# Reading an antibody interface on a Pantoea DUF2541 protein

An arginine on one strand of the target, a DUF2541 family protein from Pantoea, lay where the two chains of the starting antibody Fv converged. The heavy chain (HC) paired with its charge while the light chain (LC) hydrogen-bonded to its backbone. The structures and changes in binding described here were all predicted, and none was measured.

Target sequence: MLKKIILITSLIGLSAPAFAATQCGPFNLRTDKSGWFSVNGERAKTQKITFSKEKGDYANATVKLLVKNSKAPGMVDMELTNLEGKGLLRAQIVRTSQSQIRIRGLYDCEPAK

Starting design: VH: QVQLQESGPGLVKPSETLSLTCTVSGFSMSDYAFHWVRQAPGKGLEWLGVIASTGTSDYNTPFTSRLTISVDTSKNQFSLKLSSVTAADTAVYYCARSYDGAFDHWGQGTLVTVSS VL: EIVLTQSPDFQSVTPKEKVTITCRASQSVEKFLHWYQQKPDQSPKLLIKHASQSVSGIPSRFSGSGSGTDFTLTINSLEAEDAATYYCQQSFFLPHTFGQGTKLEIK

A model of the two together, with the target as the first chain:
Amino acid sequence: MLKKIILITSLIGLSAPAFAATQCGPFNLRTDKSGWFSVNGERAKTQKITFSKEKGDYANATVKLLVKNSKAPGMVDMELTNLEGKGLLRAQIVRTSQSQIRIRGLYDCEPAK
Amino acid sequence: QVQLQESGPGLVKPSETLSLTCTVSGFSMSDYAFHWVRQAPGKGLEWLGVIASTGTSDYNTPFTSRLTISVDTSKNQFSLKLSSVTAADTAVYYCARSYDGAFDHWGQGTLVTVSS
Amino acid sequence: EIVLTQSPDFQSVTPKEKVTITCRASQSVEKFLHWYQQKPDQSPKLLIKHASQSVSGIPSRFSGSGSGTDFTLTINSLEAEDAATYYCQQSFFLPHTFGQGTKLEIK
């Protein structure tokens, strides 16, 4: 049919699903409109997102992030695993001296406001 | 009614493998993380490790070479295998689930004695 | 690992008195600190979560406070059934760790 009619209908569909703000222990995870993650207000330096079902289905996704620690010097390596809308975040401090203390945590996730 | 119940042999010989199962009911395993905690007679609580329903796990440092925690959501179970046991592994073993890091439900515990 | 040091190790207390137990963490655990009660031959029971949050089914005489490295469990008007060992536990870092315990006895 006419392309302009489809474009008008596609404007209604522009309310694409976004990652709902999520609290995982001490970490608040959000995305901007482009789908780029921030953790406690710090924009991720790198991200890799793998969807186990449909593309854009954050209820079934693995999100790997490298982000600046908002409360201490250094970077945090994170992996959010969502399965059926239930999330678990694994976090590790990257900026440790070699062979010193491994600092890591594991946090259940829940919706945030 | 949330329940966790440990099962397995109460007596294990030195150098053998301690094997325990925790059977859970009354909740979905996907909502929680699952832990093993032990307590030697007259001593405090020692965290051994955690597993999520996805199979993601982490172990306390002294146990990384001897401990395996596994999960089978189709059977509502998670398990512990601790290899090469000695008398120092004699303890009451608890399974527990965690909600946002707090262990809100525990099994009754099972005493495992390592003895010839 | 994060060391949790409880104080005192032992306390003998008269019923109806106020009891405080402290837990000091070797590094900040923010509010990810939880308190448990363990009676003889029983499994631990969660009393307080996230430093100060109440737990359903726990008497209101139990309360918690603190954040960072210094935490307190308070029992207002101690009752005879409160004789037990009390543990703090942190969940901010892996491995999770417990304090060494505080044993309360009733006089």

That arginine was R104. Antibody residues are marked HC or LC and numbered sequentially along each chain; unmarked residues belong to the target.

## Trial 1: HC G101→H

HC G101, in CDR-H3, only grazed D108. With histidine there, predicted binding was far weaker. No reliable pose emerged, but the loop may need the small size or backbone freedom of glycine.

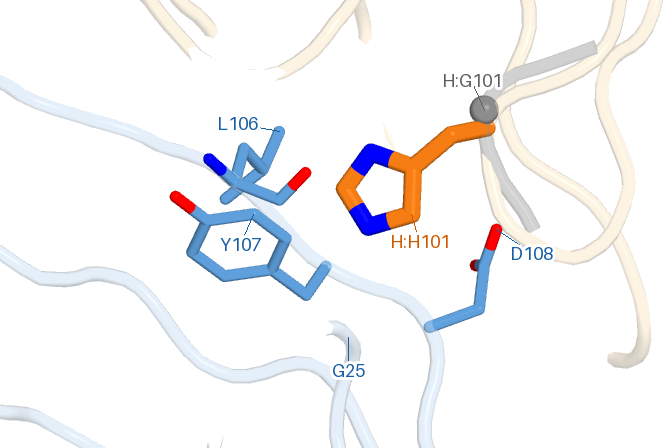
HC G101→H overlaid on the earlier pose, with the old residue gray, the new one orange, and target G25, L106, Y107 and D108 blue. Throughout, dashed lines are the polar contacts of just the one model drawn; the text goes by what most predictions agree on, which may be fewer bonds.

## Trial 2: HC S30→W, HC Y99→F, LC F92→Y

HC S30 brushed K86, and HC Y99 brushed D108 and E110. LC F92 rested on P26 and made a backbone hydrogen bond to Y107. The mutations left predicted binding essentially unchanged and were not kept.

HC W30 reached L83, HC F99 settled against D108 and E110, and LC Y92 preserved the old contacts. The extra packing brought no net benefit.

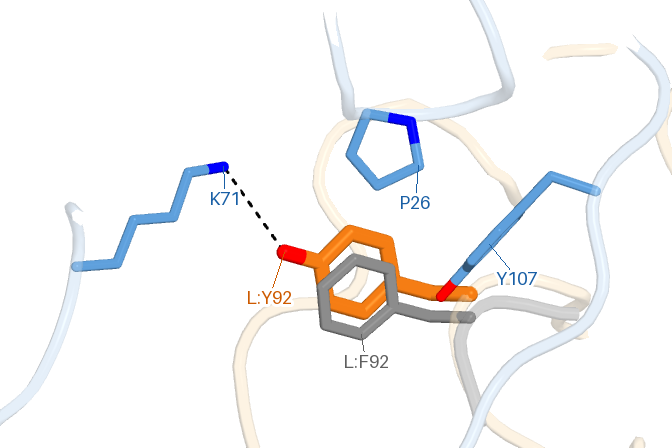
LC F92→Y beside target P26, K71 and Y107.

## Trial 3: HC Y32→K, LC E30→W, LC L94→W

HC Y32 had no consistent partner, while LC E30 formed a salt bridge with K71. LC L94 lay along R104, G105 and L106, bonding backbone to backbone with R104. The variant was a much poorer predicted binder and could not be placed with confidence. Crowding of that backbone pairing is one possible cause, though no mutation was isolated.

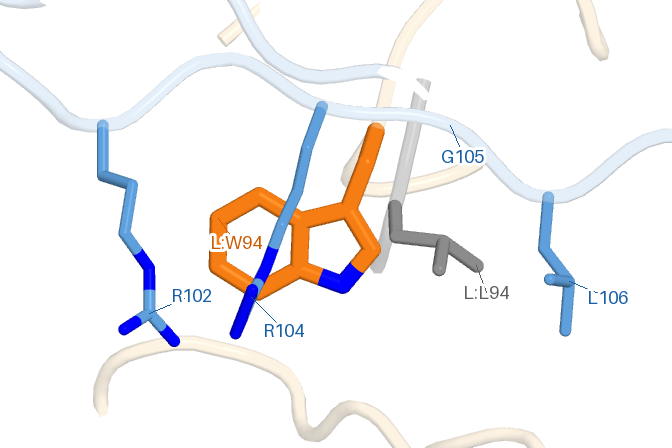
LC L94→W with target R102, R104, G105 and L106.

## Trial 4: HC A52→W, HC D58→S

In CDR-H2, HC A52 just reached L88, and HC D58 lay against R104 in a salt bridge. The calculation strongly disfavored the pair, leaving the pose uncertain. Serine cannot supply the lost charge, and tryptophan may not fit where alanine did; either could have been responsible.

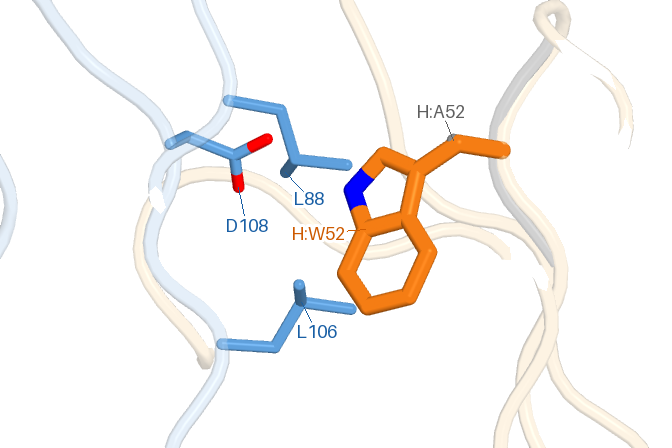
HC A52→W overlaid on the earlier pose near target L88, L106 and D108.

## Trial 5: HC V50→E

HC V50 made a hydrophobic contact with L106. Glutamate was expected to reduce affinity sharply. There was no dependable pose to inspect, but burying a carboxylate against leucine would probably strip away its water with nothing in return.

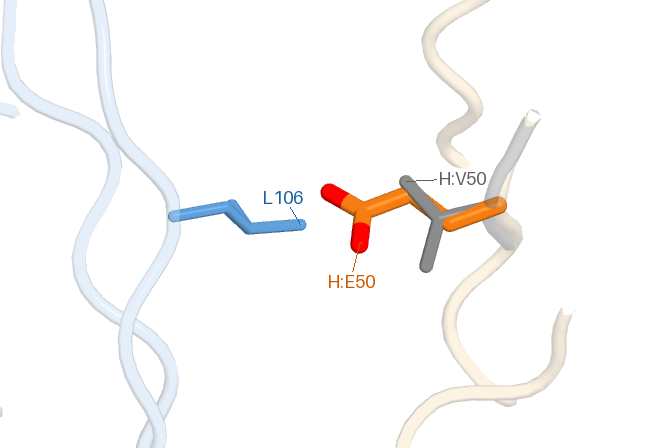
HC V50→E superposed on the earlier pose beside target L106.

## Trial 6: LC F92→W

This mutation enlarged the CDR-L3 ring that sat on P26, at the residue hydrogen-bonded to Y107. Predicted binding fell steeply, and no convincing complex formed. Since tyrosine had been tolerated in trial 2, the wider indole probably exceeded the available space.

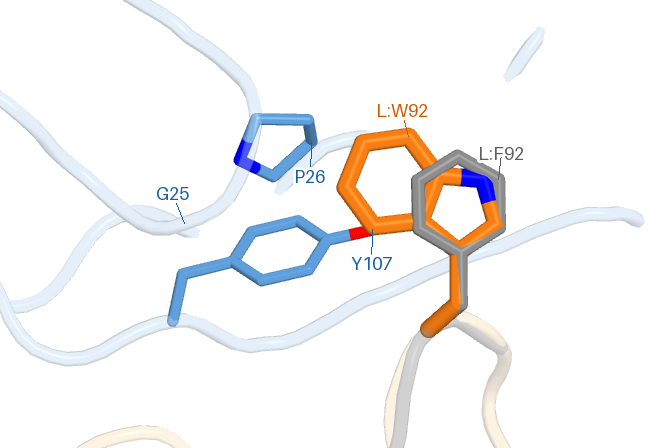
LC F92→W overlaid on the earlier pose with target G25, P26 and Y107.

## Trial 7: LC P95→N

LC P95 made only glancing contact with R104. Asparagine gave a far poorer predicted binder with no settled pose. So slight a contact hardly explains the loss; more likely, proline held CDR-L3 in shape for its neighbor LC L94.

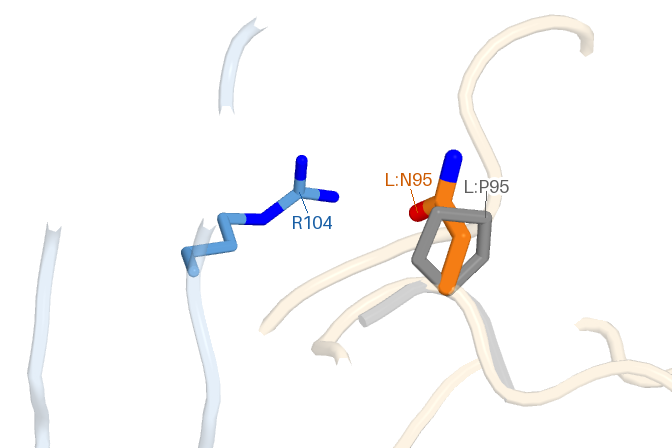
LC P95→N superposed on the earlier pose near target R104.

## Trial 8: HC Y59→Q, LC F93→Y, LC L94→W

HC Y59 made a backbone hydrogen bond to R104, LC F93 leaned on I103, and LC L94 followed the strand from R104 to L106. This set was heavily disfavored by the calculation, and its placement was unresolved. It shared LC L94→W with trial 3, which casts suspicion on that tryptophan without proving it the cause.

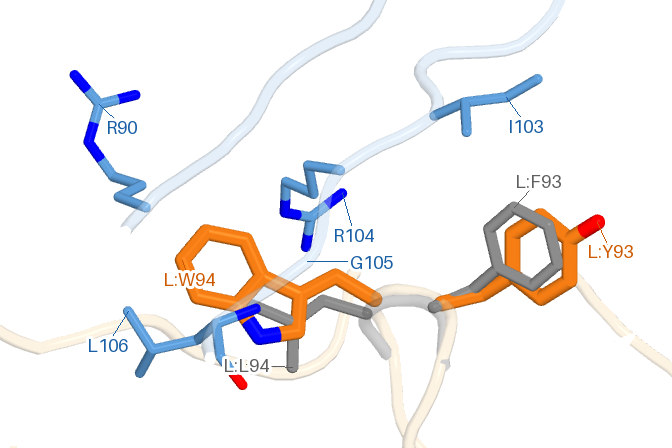
LC L94→W and LC F93→Y overlaid on the earlier pose with target R90, I103, R104, G105 and L106.

## Trial 9: LC F32→Y

LC F32, in CDR-L1, covered the target loop at G25 and P26. Adding a hydroxyl made no appreciable difference to predicted affinity, so the working design stood.

Tyrosine kept G25 but let go of P26. Elsewhere HC T54 met T81, and HC D100 approached the like-charged D108. These shifts may have been minor or offset one another.

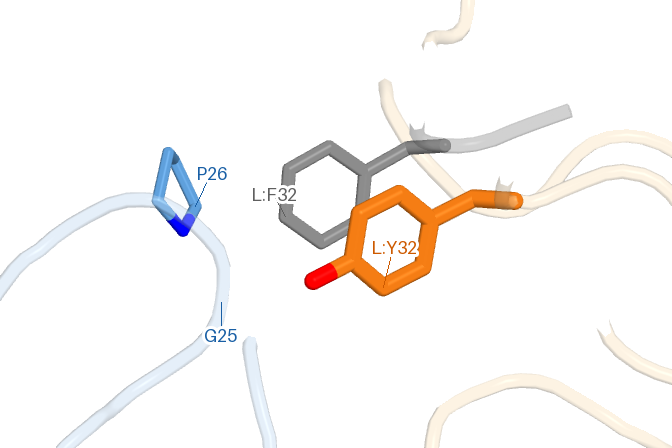
LC F32→Y beside target G25 and P26.

## Trial 10: HC D31→E, HC Y32→W, HC Y99→W

HC D31 formed a salt bridge with K86, HC Y32 had no lasting target contact, and HC Y99 skimmed D108 and E110. With all three enlarged, predicted binding was much weaker. No trustworthy pose remained, so crowding among the HC loops is only a guess.

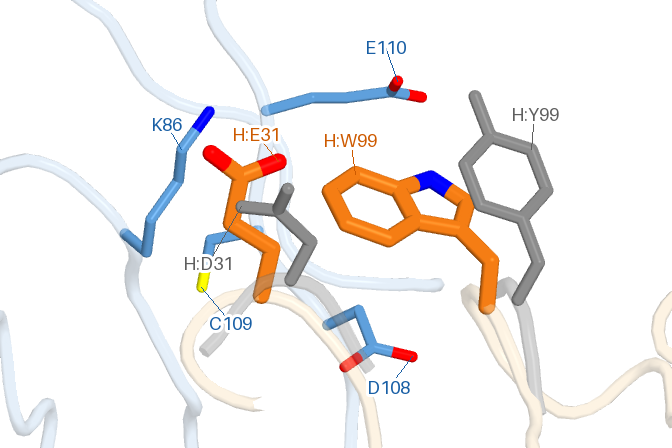
HC Y99→W and HC D31→E overlaid on the earlier pose near target K86, D108, C109 and E110.

## Trial 11: HC T56→Y, HC D100→K

HC T56 rested against L88. HC D100 made a backbone hydrogen bond to D108 but held its negative charge near E110. The pair was expected to enhance affinity greatly, and the variant became the working design.

HC K100 kept the hydrogen bond and formed a salt bridge with E110. HC Y56 lay against R90 and L106, while HC T54 lost L83. Turning repulsion into attraction is the likeliest explanation, although the lysine was not tested alone.

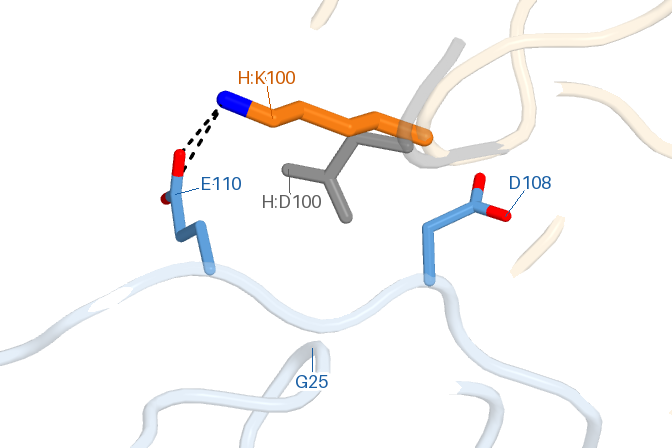
HC D100→K with target G25, D108 and E110.

## Trial 12: HC Y99→K

In the new working design, HC Y99 made only light contact with D108. Lysine produced a better predicted binder and was carried forward.

HC K99 still only grazed D108, but HC S30 gained a hydrogen bond to K86. With no new salt bridge, the benefit may have come from longer-range attraction to the acidic D108 and E110, or from that small rearrangement.

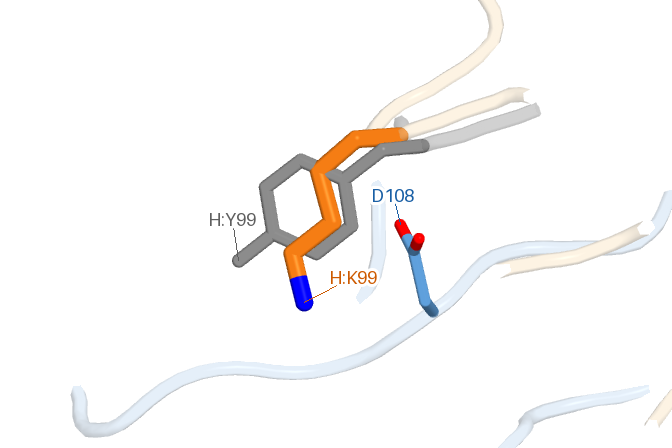
HC Y99→K beside target D108.

## Trial 13: HC Y56→D

The ring of HC Y56 spanned R90 and L106. Predicted binding was weaker with aspartate, so tyrosine stayed.

HC D56 and HC D58 both formed salt bridges with R90, and HC S57 gained a backbone hydrogen bond to it. However, L106 lost its packing with both the ring and HC V50. The new polar contacts apparently did not repay the loss of nonpolar cover.

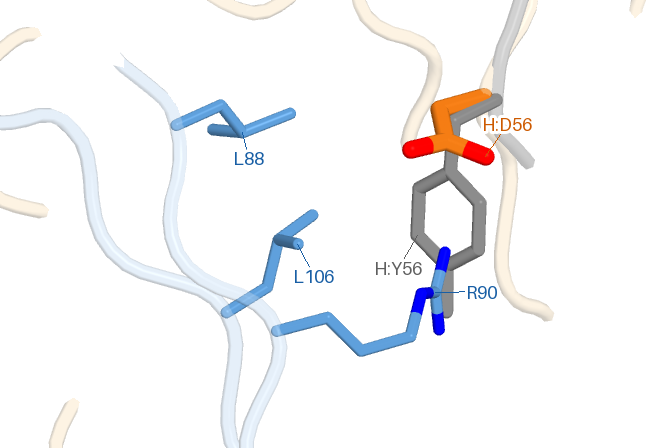
HC Y56→D among target L88, R90 and L106.

## Trial 14: HC Y59→N, LC E30→D, LC F92→L

HC Y59 had its backbone hydrogen bond to R104, LC E30 paired with K71, and LC F92 engaged P26 and Y107. The calculation was about neutral on these mutations, and none was adopted.

HC N59 and LC D30 retained only marginal contacts, whereas LC L92 packed against both P26 and Y107 and kept the hydrogen bond. Either the lost polar contacts mattered little or leucine compensated for them.

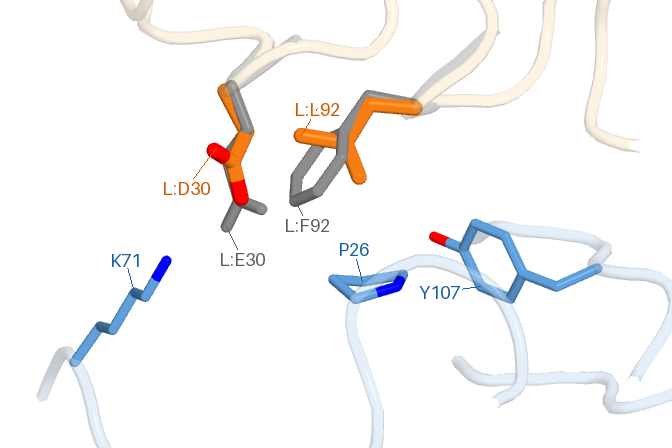
LC F92→L and LC E30→D near target P26, K71 and Y107.

## Trial 15: LC E30→W, LC F93→W

Tryptophans replaced the salt-bridge partner of K71 and the ring that leaned on I103. The result was a poorer predicted binder.

LC W30 lay against K71, and LC W93 spread over I93, I103, R104 and G105, while LC L94 lost L106. The broader contact may have come at the price of charge pairing or of the fit of CDR-L3.

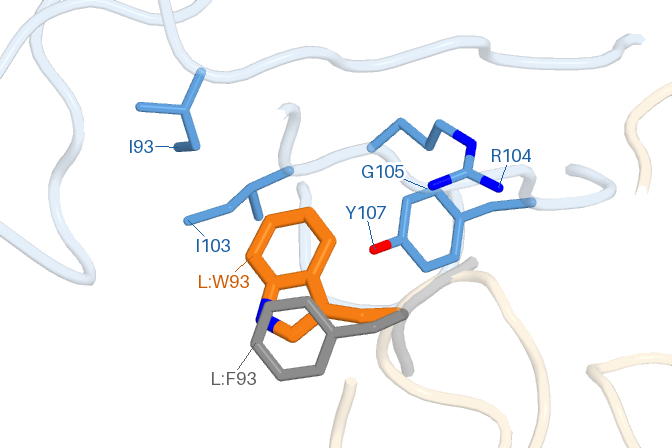
LC F93→W with target I93, I103, R104, G105 and Y107.

## Trial 16: LC P95→F

LC P95 still sat at the fringe of R104. Phenylalanine was expected to reduce affinity substantially.

The ring touched R104 just as lightly, and HC Y59 lost its hydrogen bond there. That bond had also disappeared in trial 14 without net cost. Taken with the asparagine result, this points more toward a role for proline in shaping the loop.

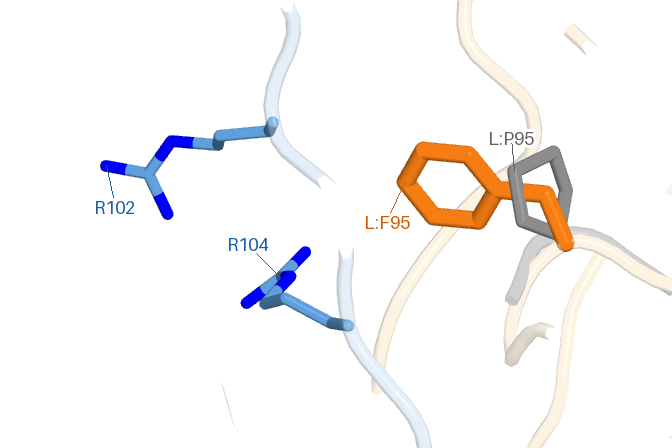
LC P95→F beside target R102 and R104.

## Trial 17: HC A33→L, HC Y56→T, LC F93→V

HC A33 had no steady partner, HC Y56 covered R90 and L106, and LC F93 touched I103. The combination, which restored the starting threonine, was favored by the calculation and became the working design.

HC L33 reached D108, HC T56 contacted L88 and L106, and HC A52 closed onto L88. LC V93 only skimmed R104 and Y107, while HC V50 and LC L94 lost L106. A snugger HC fit may have outweighed those losses, but the credit cannot be divided.

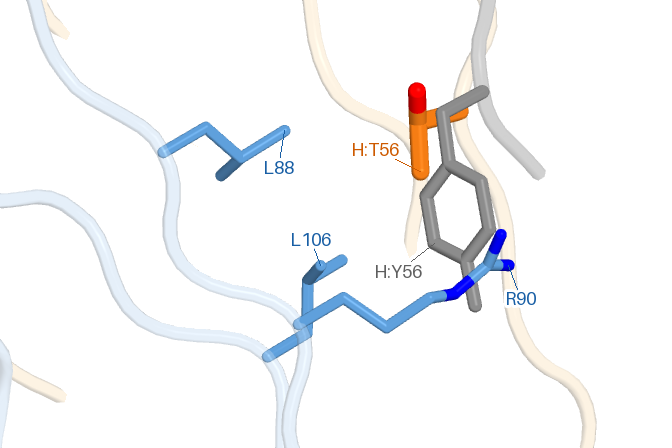
HC Y56→T among target L88, R90 and L106.

## What the target wants from a binder

The trial 17 variant was the best overall and a far better predicted binder than the start. It carried HC A33→L, HC Y99→K, HC D100→K and LC F93→V, and its interface was modelled with confidence.

Final design: VH: QVQLQESGPGLVKPSETLSLTCTVSGFSMSDYLFHWVRQAPGKGLEWLGVIASTGTSDYNTPFTSRLTISVDTSKNQFSLKLSSVTAADTAVYYCARSKKGAFDHWGQGTLVTVSS VL: EIVLTQSPDFQSVTPKEKVTITCRASQSVEKFLHWYQQKPDQSPKLLIKHASQSVSGIPSRFSGSGSGTDFTLTINSLEAEDAATYYCQQSFVLPHTFGQGTKLEIK

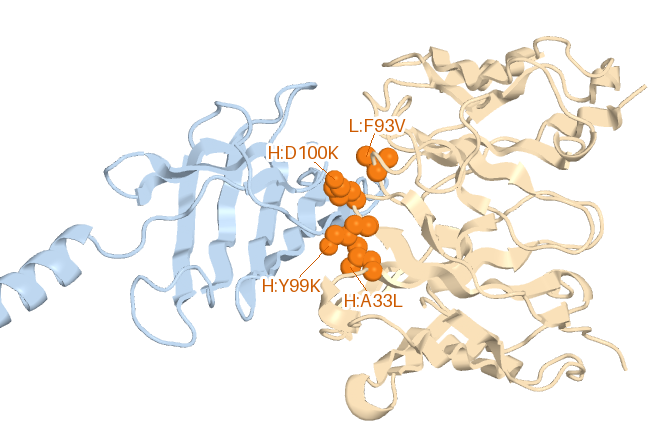
The whole final complex, with the target pale blue, the binder pale orange, and side chains that differ from the start as orange spheres.

The predictions favored matching the target's charges locally. Lysines at HC 99 and HC 100 suited the acidic D108 and E110, though only the former was tested alone. Acidic side chains faced the basic residues: HC D31 met K86, HC D58 met R102 and R104, and LC E30 met K71.

Backbone hydrogen bonds from HC Y59, HC K100, LC F92 and LC L94 held the strand running from R104 to D108. Around it, the calculation preferred modest, uncharged side chains, including HC L33, HC V50, HC A52, HC T56 and LC L94. It also favored keeping HC G101 and LC P95, probably for loop shape. LC 92 accepted phenylalanine and, alongside other mutations, tyrosine or leucine.

The predictions argued against acids at HC 50 or HC 56, near the hydrophobic L106, and against excess bulk in CDR-L3. Tryptophan at LC 92 was strongly disfavored on its own, and no variant that introduced a tryptophan anywhere improved predicted binding.